User: What surface of pertussis toxin subunit 5 is covered in the work on this 77-residue minibinder?

Target: GLPTHLYKNFTVQELALKLKGKNQEFCLTAFMSGRSLVRACLSDAGHEHDTWFDTMLGFAISAYALKSRIALTVEDSPYPGTPGDLLELQICPLNGYCE

Starting binder: GFRIELDGKPTPDEKELLERARKFFESALALDQSKLKKLEASKKEERANTKEVIASLKQVIARLKEVLAEIAELEAQ

Co-folded model of the target and the binder:
Amino acid sequence: GLPTHLYKNFTVQELALKLKGKNQEFCLTAFMSGRSLVRACLSDAGHEHDTWFDTMLGFAISAYALKSRIALTVEDSPYPGTPGDLLELQICPLNGYCE
Amino acid sequence: GFRIELDGKPTPDEKELLERARKFFESALALDQSKLKKLEASKKEERANTKEVIASLKQVIARLKEVLAEIAELEAQ
Repeated sequence: GLPTHLYKNFTVQELALKLKGKNQEFCLTAFMSGRSLVRACLSDAGHEHDTWFDTMLGFAISAYALKSRIALTVEDSPYPGTPGDLLELQICPLNGYCE
Repeated sequence: GFRIELDGKPTPDEKELLERARKFFESALALDQSKLKKLEASKKEERANTKEVIASLKQVIARLKEVLAEIAELEAQ
């Protein structure tokens, strides 16, 4: 598989929900001062019968609204300049940092 | 910012996705409103943390209402 990276204590700068026929995808841009932006997307393809996509989207919207710090795990895209695959998203403690 | 992206007018499949999203966010909104009501009714001494949690929860509720309004506009097309 492609490399994965853990990015701690970023915030959600941009969040887009994209509807494409039968499928949904959301993409986020994560920001931390002094670091390059991190772009990642999650598709509901292959998850049409579970709550994973909705749960992750709910976390992303909450983090954006709260301006909370997050930790995210991203698998690199094979295509240069495209967003990676969002594998995991956690909201850091309120008014705190992820370890 | 937050946005919902479509290529033009929603297709029937996209309208179904919008309805599913609406139901999810309506449930999330109801849950958060219930949490807020319980927190605001409490007079306990967790005042510093409680005030921050209340303020944060109000922001989430406001954003959920905005998301639901955008979904409703797209569904009406």

Expert: The site includes a target strand from Q13 to K20, the loop leading from it to Q24, and a helix face from D54 to L66. The starting binder has no reliable placement on it. All structures and all gains or losses in binding here are computed, with no measurement to confirm them.

User: The first trial changes binder E to V at position 14. What happens?

Expert: It is predicted to be deleterious. This loop mutation removes a negative charge, but neither version docks convincingly, so contacts offer no explanation.

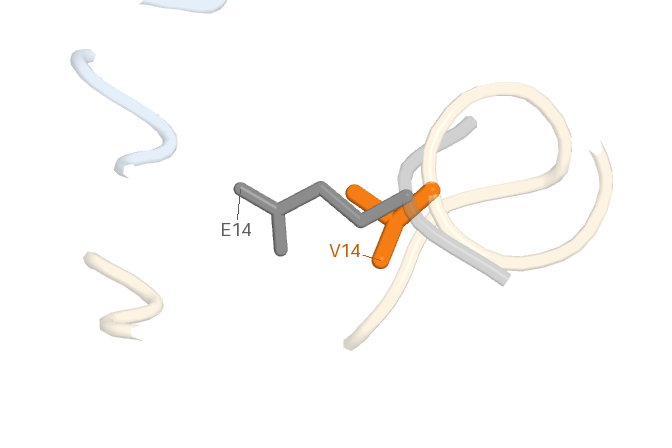
E to V at position 14, with binders overlaid, the old side chain gray and the new orange; target residues, otherwise blue, are too distant to appear. Dashes in these pictures mark polar contacts in a single prediction; only those that persist from model to model count as bonds in the text.

User: What about R to F at position 3, D to N at 13, E to D at 14 and S to A at 56?

Expert: The set is inferior by the score. The placement stays uncertain, and the starting binder remains the incumbent, the best design so far.

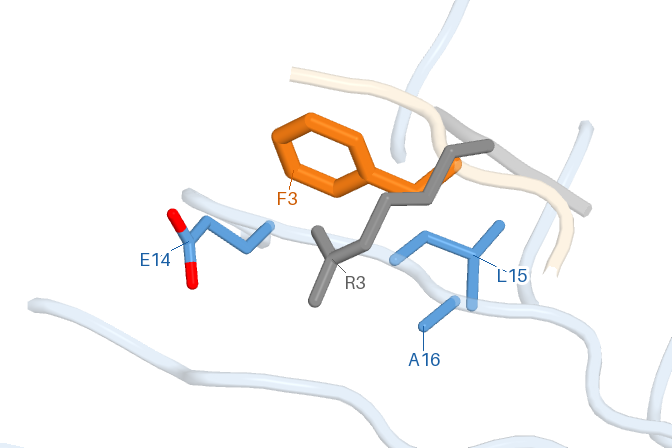
R to F at position 3, beside target E14, L15 and A16.

User: And R to I at position 3, L to F at 17, V to I at 60 and L to I at 64?

Expert: The modelled interaction gets weaker. With four mutations and no dependable pose, none can be singled out.

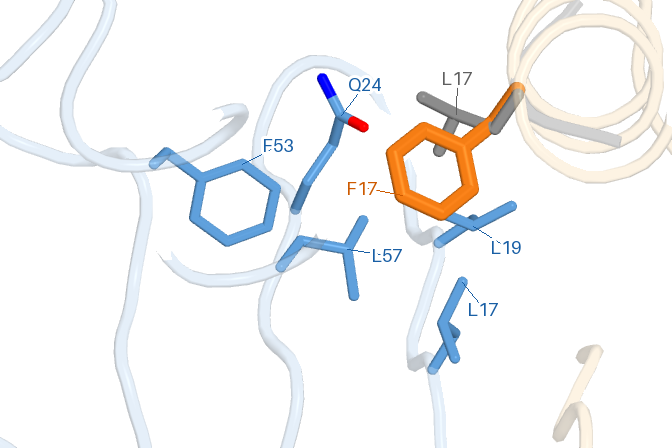
L to F at position 17, with binders overlaid, near target L17, L19 and Q24.

User: What does A to R at position 21 do?

Expert: The modelled interaction gets far stronger, making this the incumbent. The binder now has a defined pose. From its first helix, R21 lies against target L17, hydrogen-bonds to target Q24 and forms a salt bridge with target D54. Arginine plausibly suits this spot because its long stem can meet a nonpolar surface while its charged tip reaches polar partners.

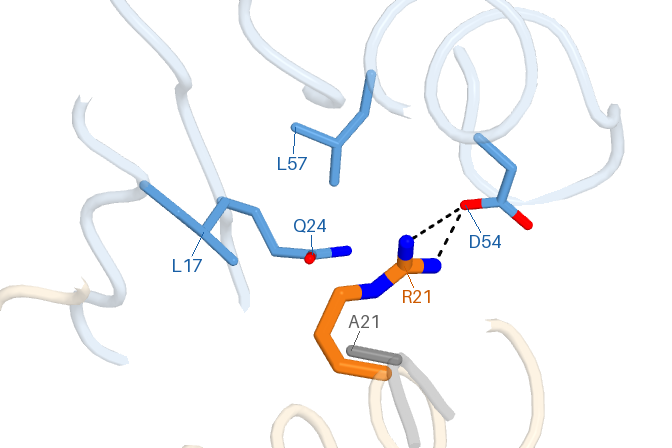
A to R at position 21, among target L17, Q24, D54 and L57.

User: How about R to V at position 3, L to S at 17, R to Y at 21 and S to W at 56?

Expert: Together they are predicted to be deleterious. Binder Y21 hydrogen-bonds to target Q24 and D54 but cannot form the salt bridge, and the small S17 gives up leucine's packing around target L19 and Q24. Those losses may outweigh what binder W56 gains against target L66, L94 and N95.

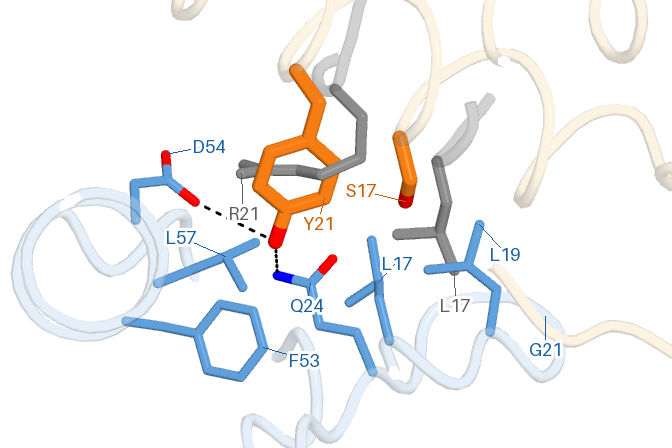
R to Y at position 21 and L to S at 17, near target L19, Q24 and D54.

User: And L to F at position 17 alone?

Expert: It is far superior by the score and is carried forward. Binder F17 keeps target L19 and Q24 as neighbours and trades target K22 and N23 for L17 and K18. The broad ring may cover the strand better. Binder D13 also gains a salt bridge with target K22. The same mutation appears in an earlier losing set, so a group's outcome need not apply to each member.

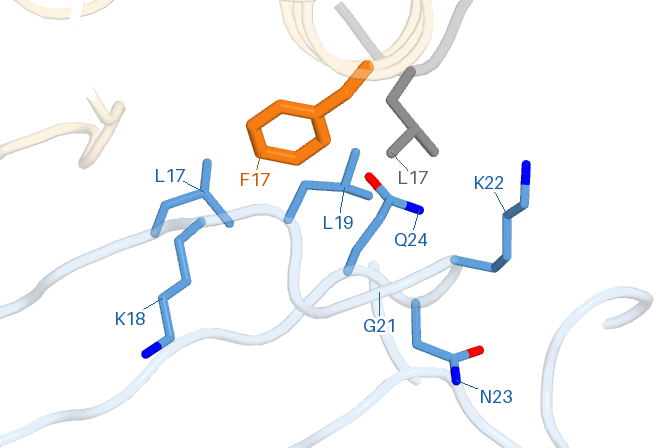
L to F at position 17, with target L17, K18, L19 and Q24.

User: What follows from R to Y at position 3, E to F at 14, R to V at 21 and F to L at 25?

Expert: The modelled interaction gets much weaker, and the binder shifts. Its V21 retains target L17 but loses the bonds to Q24 and D54. Binder Y3 loses the salt bridge with target E14, and binder L25 loses target L57. New packing by binder F14 apparently cannot compensate.

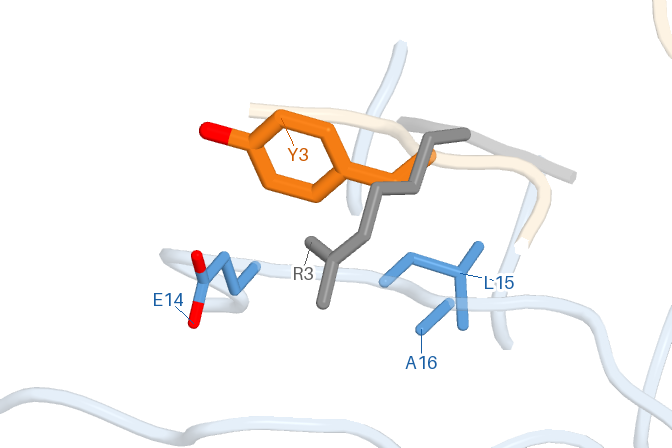
R to Y at position 3, beside target E14, L15 and A16.

User: What of R to L at position 3, R to L at 20, F to R at 24 and F to L at 25?

Expert: The combination is predicted to be neutral, so the incumbent stays. In a shifted pose, binder R24 forms salt bridges with target D44 and D54, while those to target E14 and K22 disappear, perhaps an even trade. Binder L3 keeps the backbone hydrogen bonds to target L15 and L17, which need no arginine.

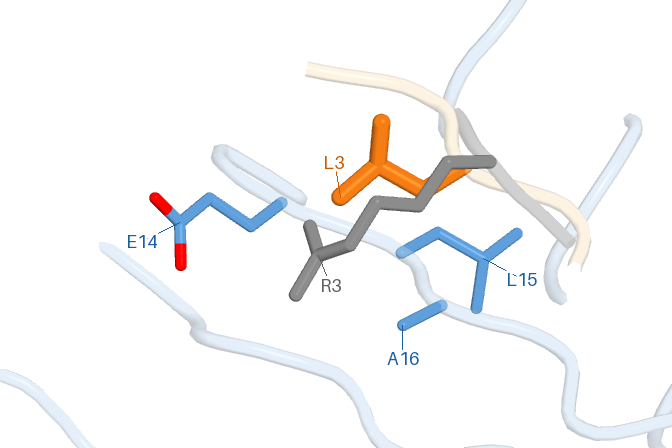
R to L at position 3, beside target E14, L15 and A16.

User: How does S to E at position 56 fare?

Expert: It is about level by the score and is not kept. Glutamate reaches from the binder's second helix to rest on target L66 and L94, which serine only grazes. A charged group may gain little against leucines.

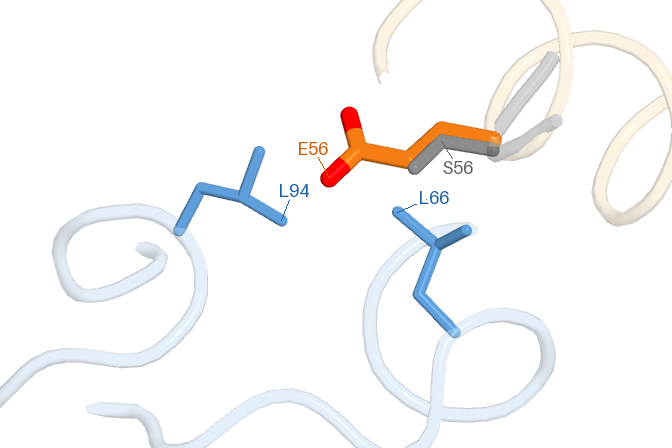
S to E at position 56, with target L66 and L94.

User: And F to M at position 2, F to Y at 17, S to A at 56 and R to K at 63?

Expert: This trial is inferior by the score. Binder Y17 hydrogen-bonds to the backbone of target K22 and N23 but leaves target L17, K18 and L19. Binder D13 also loses its salt bridge. The hydroxyl may draw the ring away from useful packing, though its effect is not isolated.

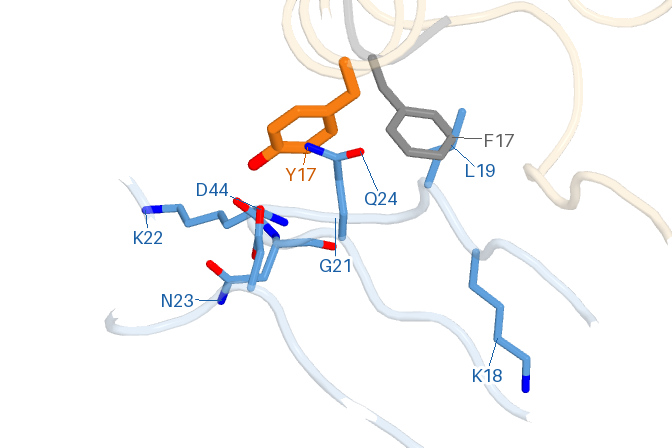
F to Y at position 17, near target L19, K22, N23 and Q24.

User: What about G to L at position 8, K to N at 35, E to K at 40 and L to I at 64?

Expert: These are predicted to be beneficial, and all four enter the incumbent. Binder L8 now meets target L19, and binder N35 meets target L66, while K40 and I64 make no lasting contact. The pose adjusts, adding a backbone hydrogen bond between binder E5 and target L19, although binder F17 leaves target L17 and K18. Longer strand pairing may help, but no single mutation can take the credit.

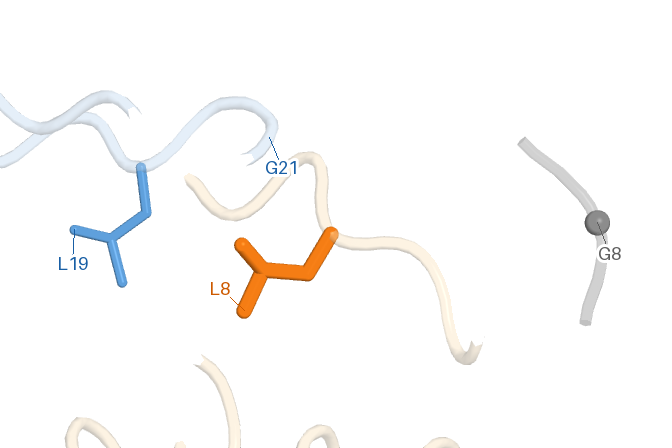
G to L at position 8, with binders overlaid, near target L19 and G21.

User: What comes of R to L at position 47?

Expert: The modelled interaction is essentially unchanged, and the incumbent stands. This binder loop loses a hydrogen bond to the backbone of target L66. New salt bridges from binder R20 and R21 to target D50 may offset that.

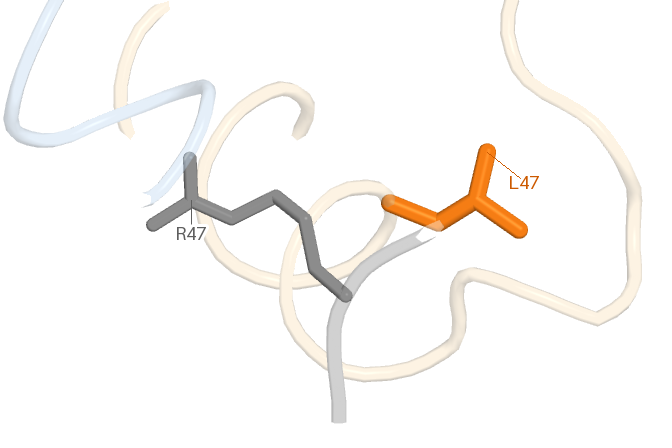
R to L at position 47, with binders overlaid and no target residue near enough to draw.

User: And E to G at position 14?

Expert: It is slightly inferior by the score. Binder E14 rests against target G21 and K22, and glycine gives that up. The neighbouring binder D13 loses its backbone hydrogen bond to target K22, suggesting a looser fit between the loops.

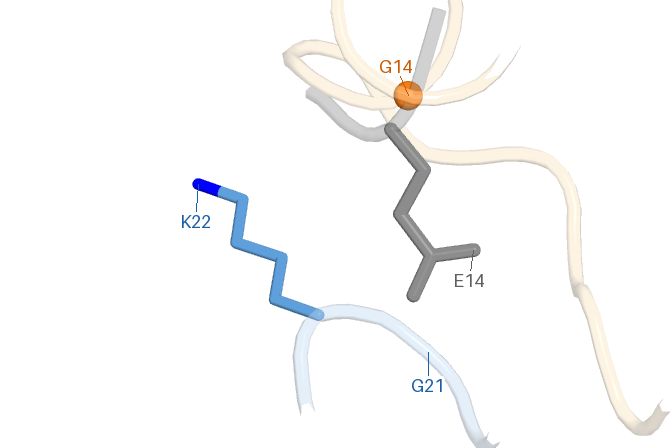
E to G at position 14, beside target G21 and K22.

User: What happens with V to Y at position 53?

Expert: It is predicted to be strongly deleterious. Valine fits against target L66 and K67, whereas tyrosine meets target I61 in a displaced pose. The ring is probably too bulky for valine's place.

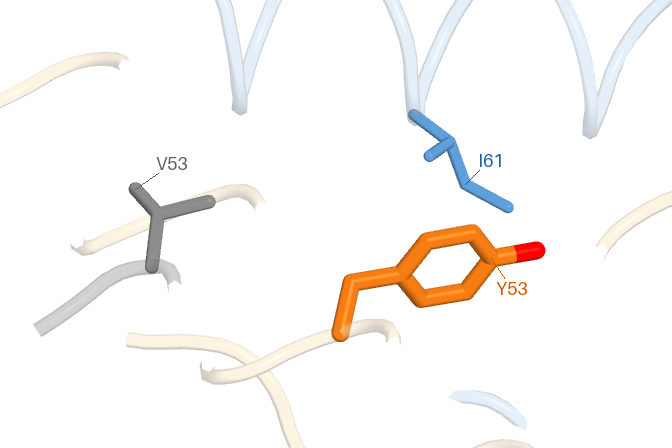
V to Y at position 53, with binders overlaid, near target I61.

User: How about G to E at position 1, R to P at 3, E to D at 5 and R to H at 21?

Expert: The modelled interaction gets far weaker, and the binder docks differently. Its positions 1, 3 and 5 lose their backbone pairing with the target strand, and its H21 holds none of arginine's contacts. Proline lacks the amide hydrogen used in such pairing, making it a likely contributor.

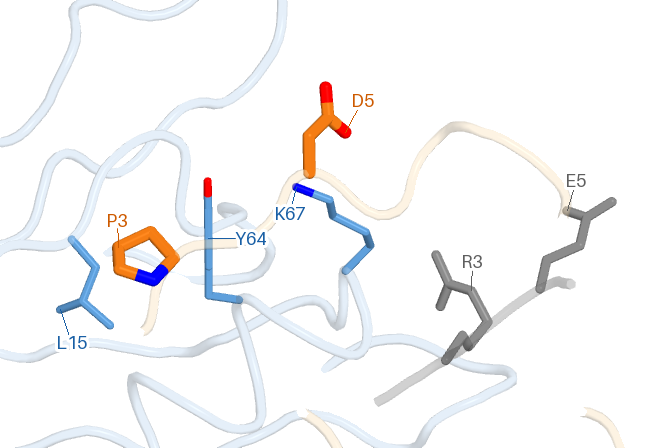
R to P at position 3 and E to D at 5, with binders overlaid, near target L15, Y64 and K67.

User: And F to M at position 2 alone?

Expert: It is predicted to be neutral and is not adopted. Methionine keeps target L15 and Y64 but loses I61, so a flexible nonpolar side chain seems an adequate substitute for the ring.

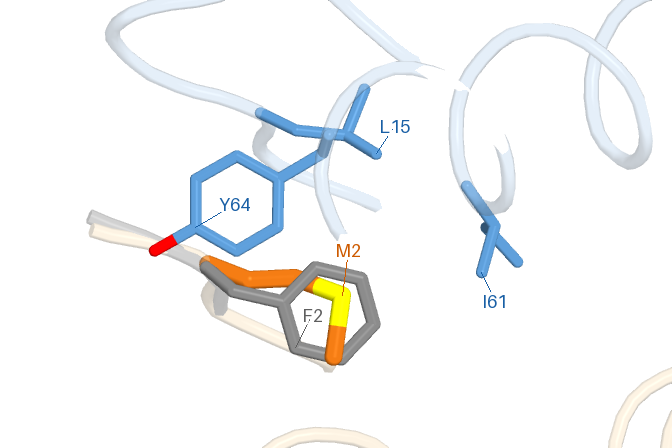
F to M at position 2, with target L15, I61 and Y64.

User: What does V to A at position 60 do?

Expert: The result is far inferior by the score. Valine sits against target Y64 and A65, while alanine only brushes A65. Shortening it probably leaves a gap between the two helices.

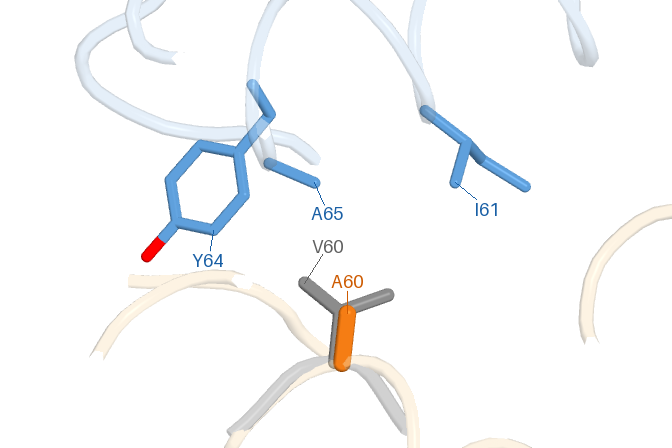
V to A at position 60, near target I61, Y64 and A65.

User: And N to F at position 49?

Expert: The modelled interaction holds about steady, so the incumbent remains. The ring lies on target K67, but contacts elsewhere are both gained and lost, with no evident net benefit.

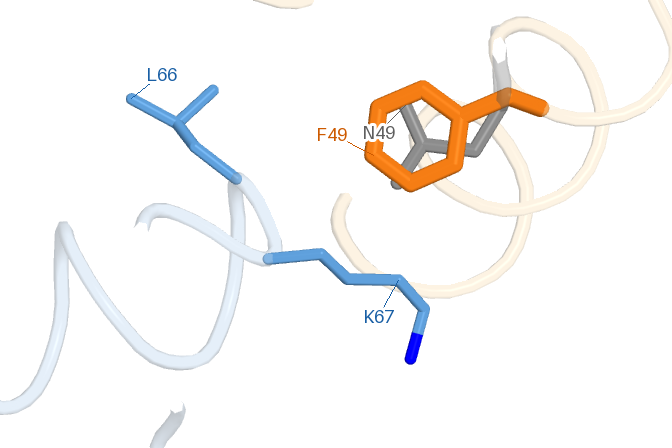
N to F at position 49, beside target L66 and K67.

User: Which design is best overall?

Expert: The incumbent, far superior to the start by the score and with a confidently predicted interface. It carries A to R at position 21, L to F at 17, G to L at 8, K to N at 35, E to K at 40 and L to I at 64.

Final binder: GFRIELDLKPTPDEKEFLERRRKFFESALALDQSNLKKLKASKKEERANTKEVIASLKQVIARIKEVLAEIAELEAQ

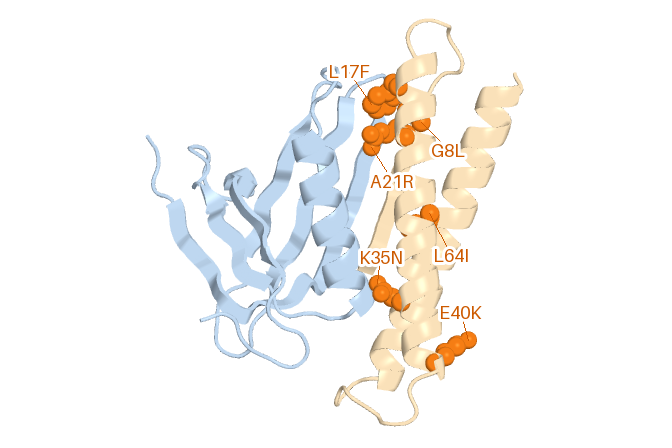
The final complex, with the target pale blue, the binder pale orange and side chains that differ from the start as orange spheres.

User: What does this target want from a binder?

Expert: The predictions favor a binder strand whose positions 1, 3, 5 and 7 pair with the target backbone from Q13 to G21, with a nonpolar F or M at position 2. On the first helix, they favor R21, linking target Q24 and D54, and the ring of F17 beside target Q24. On the second, they favor compact nonpolar side chains, V53 and V60, against target Y64 to K67.

They disfavor tyrosine's bulk at binder position 53, alanine at 60 and, mildly, glycine at 14. Proline in the strand and replacements for binder R21 also look best avoided, though these appear only alongside other mutations. Extra packing from binder position 49 or 56 brings no predicted gain in the variants tried.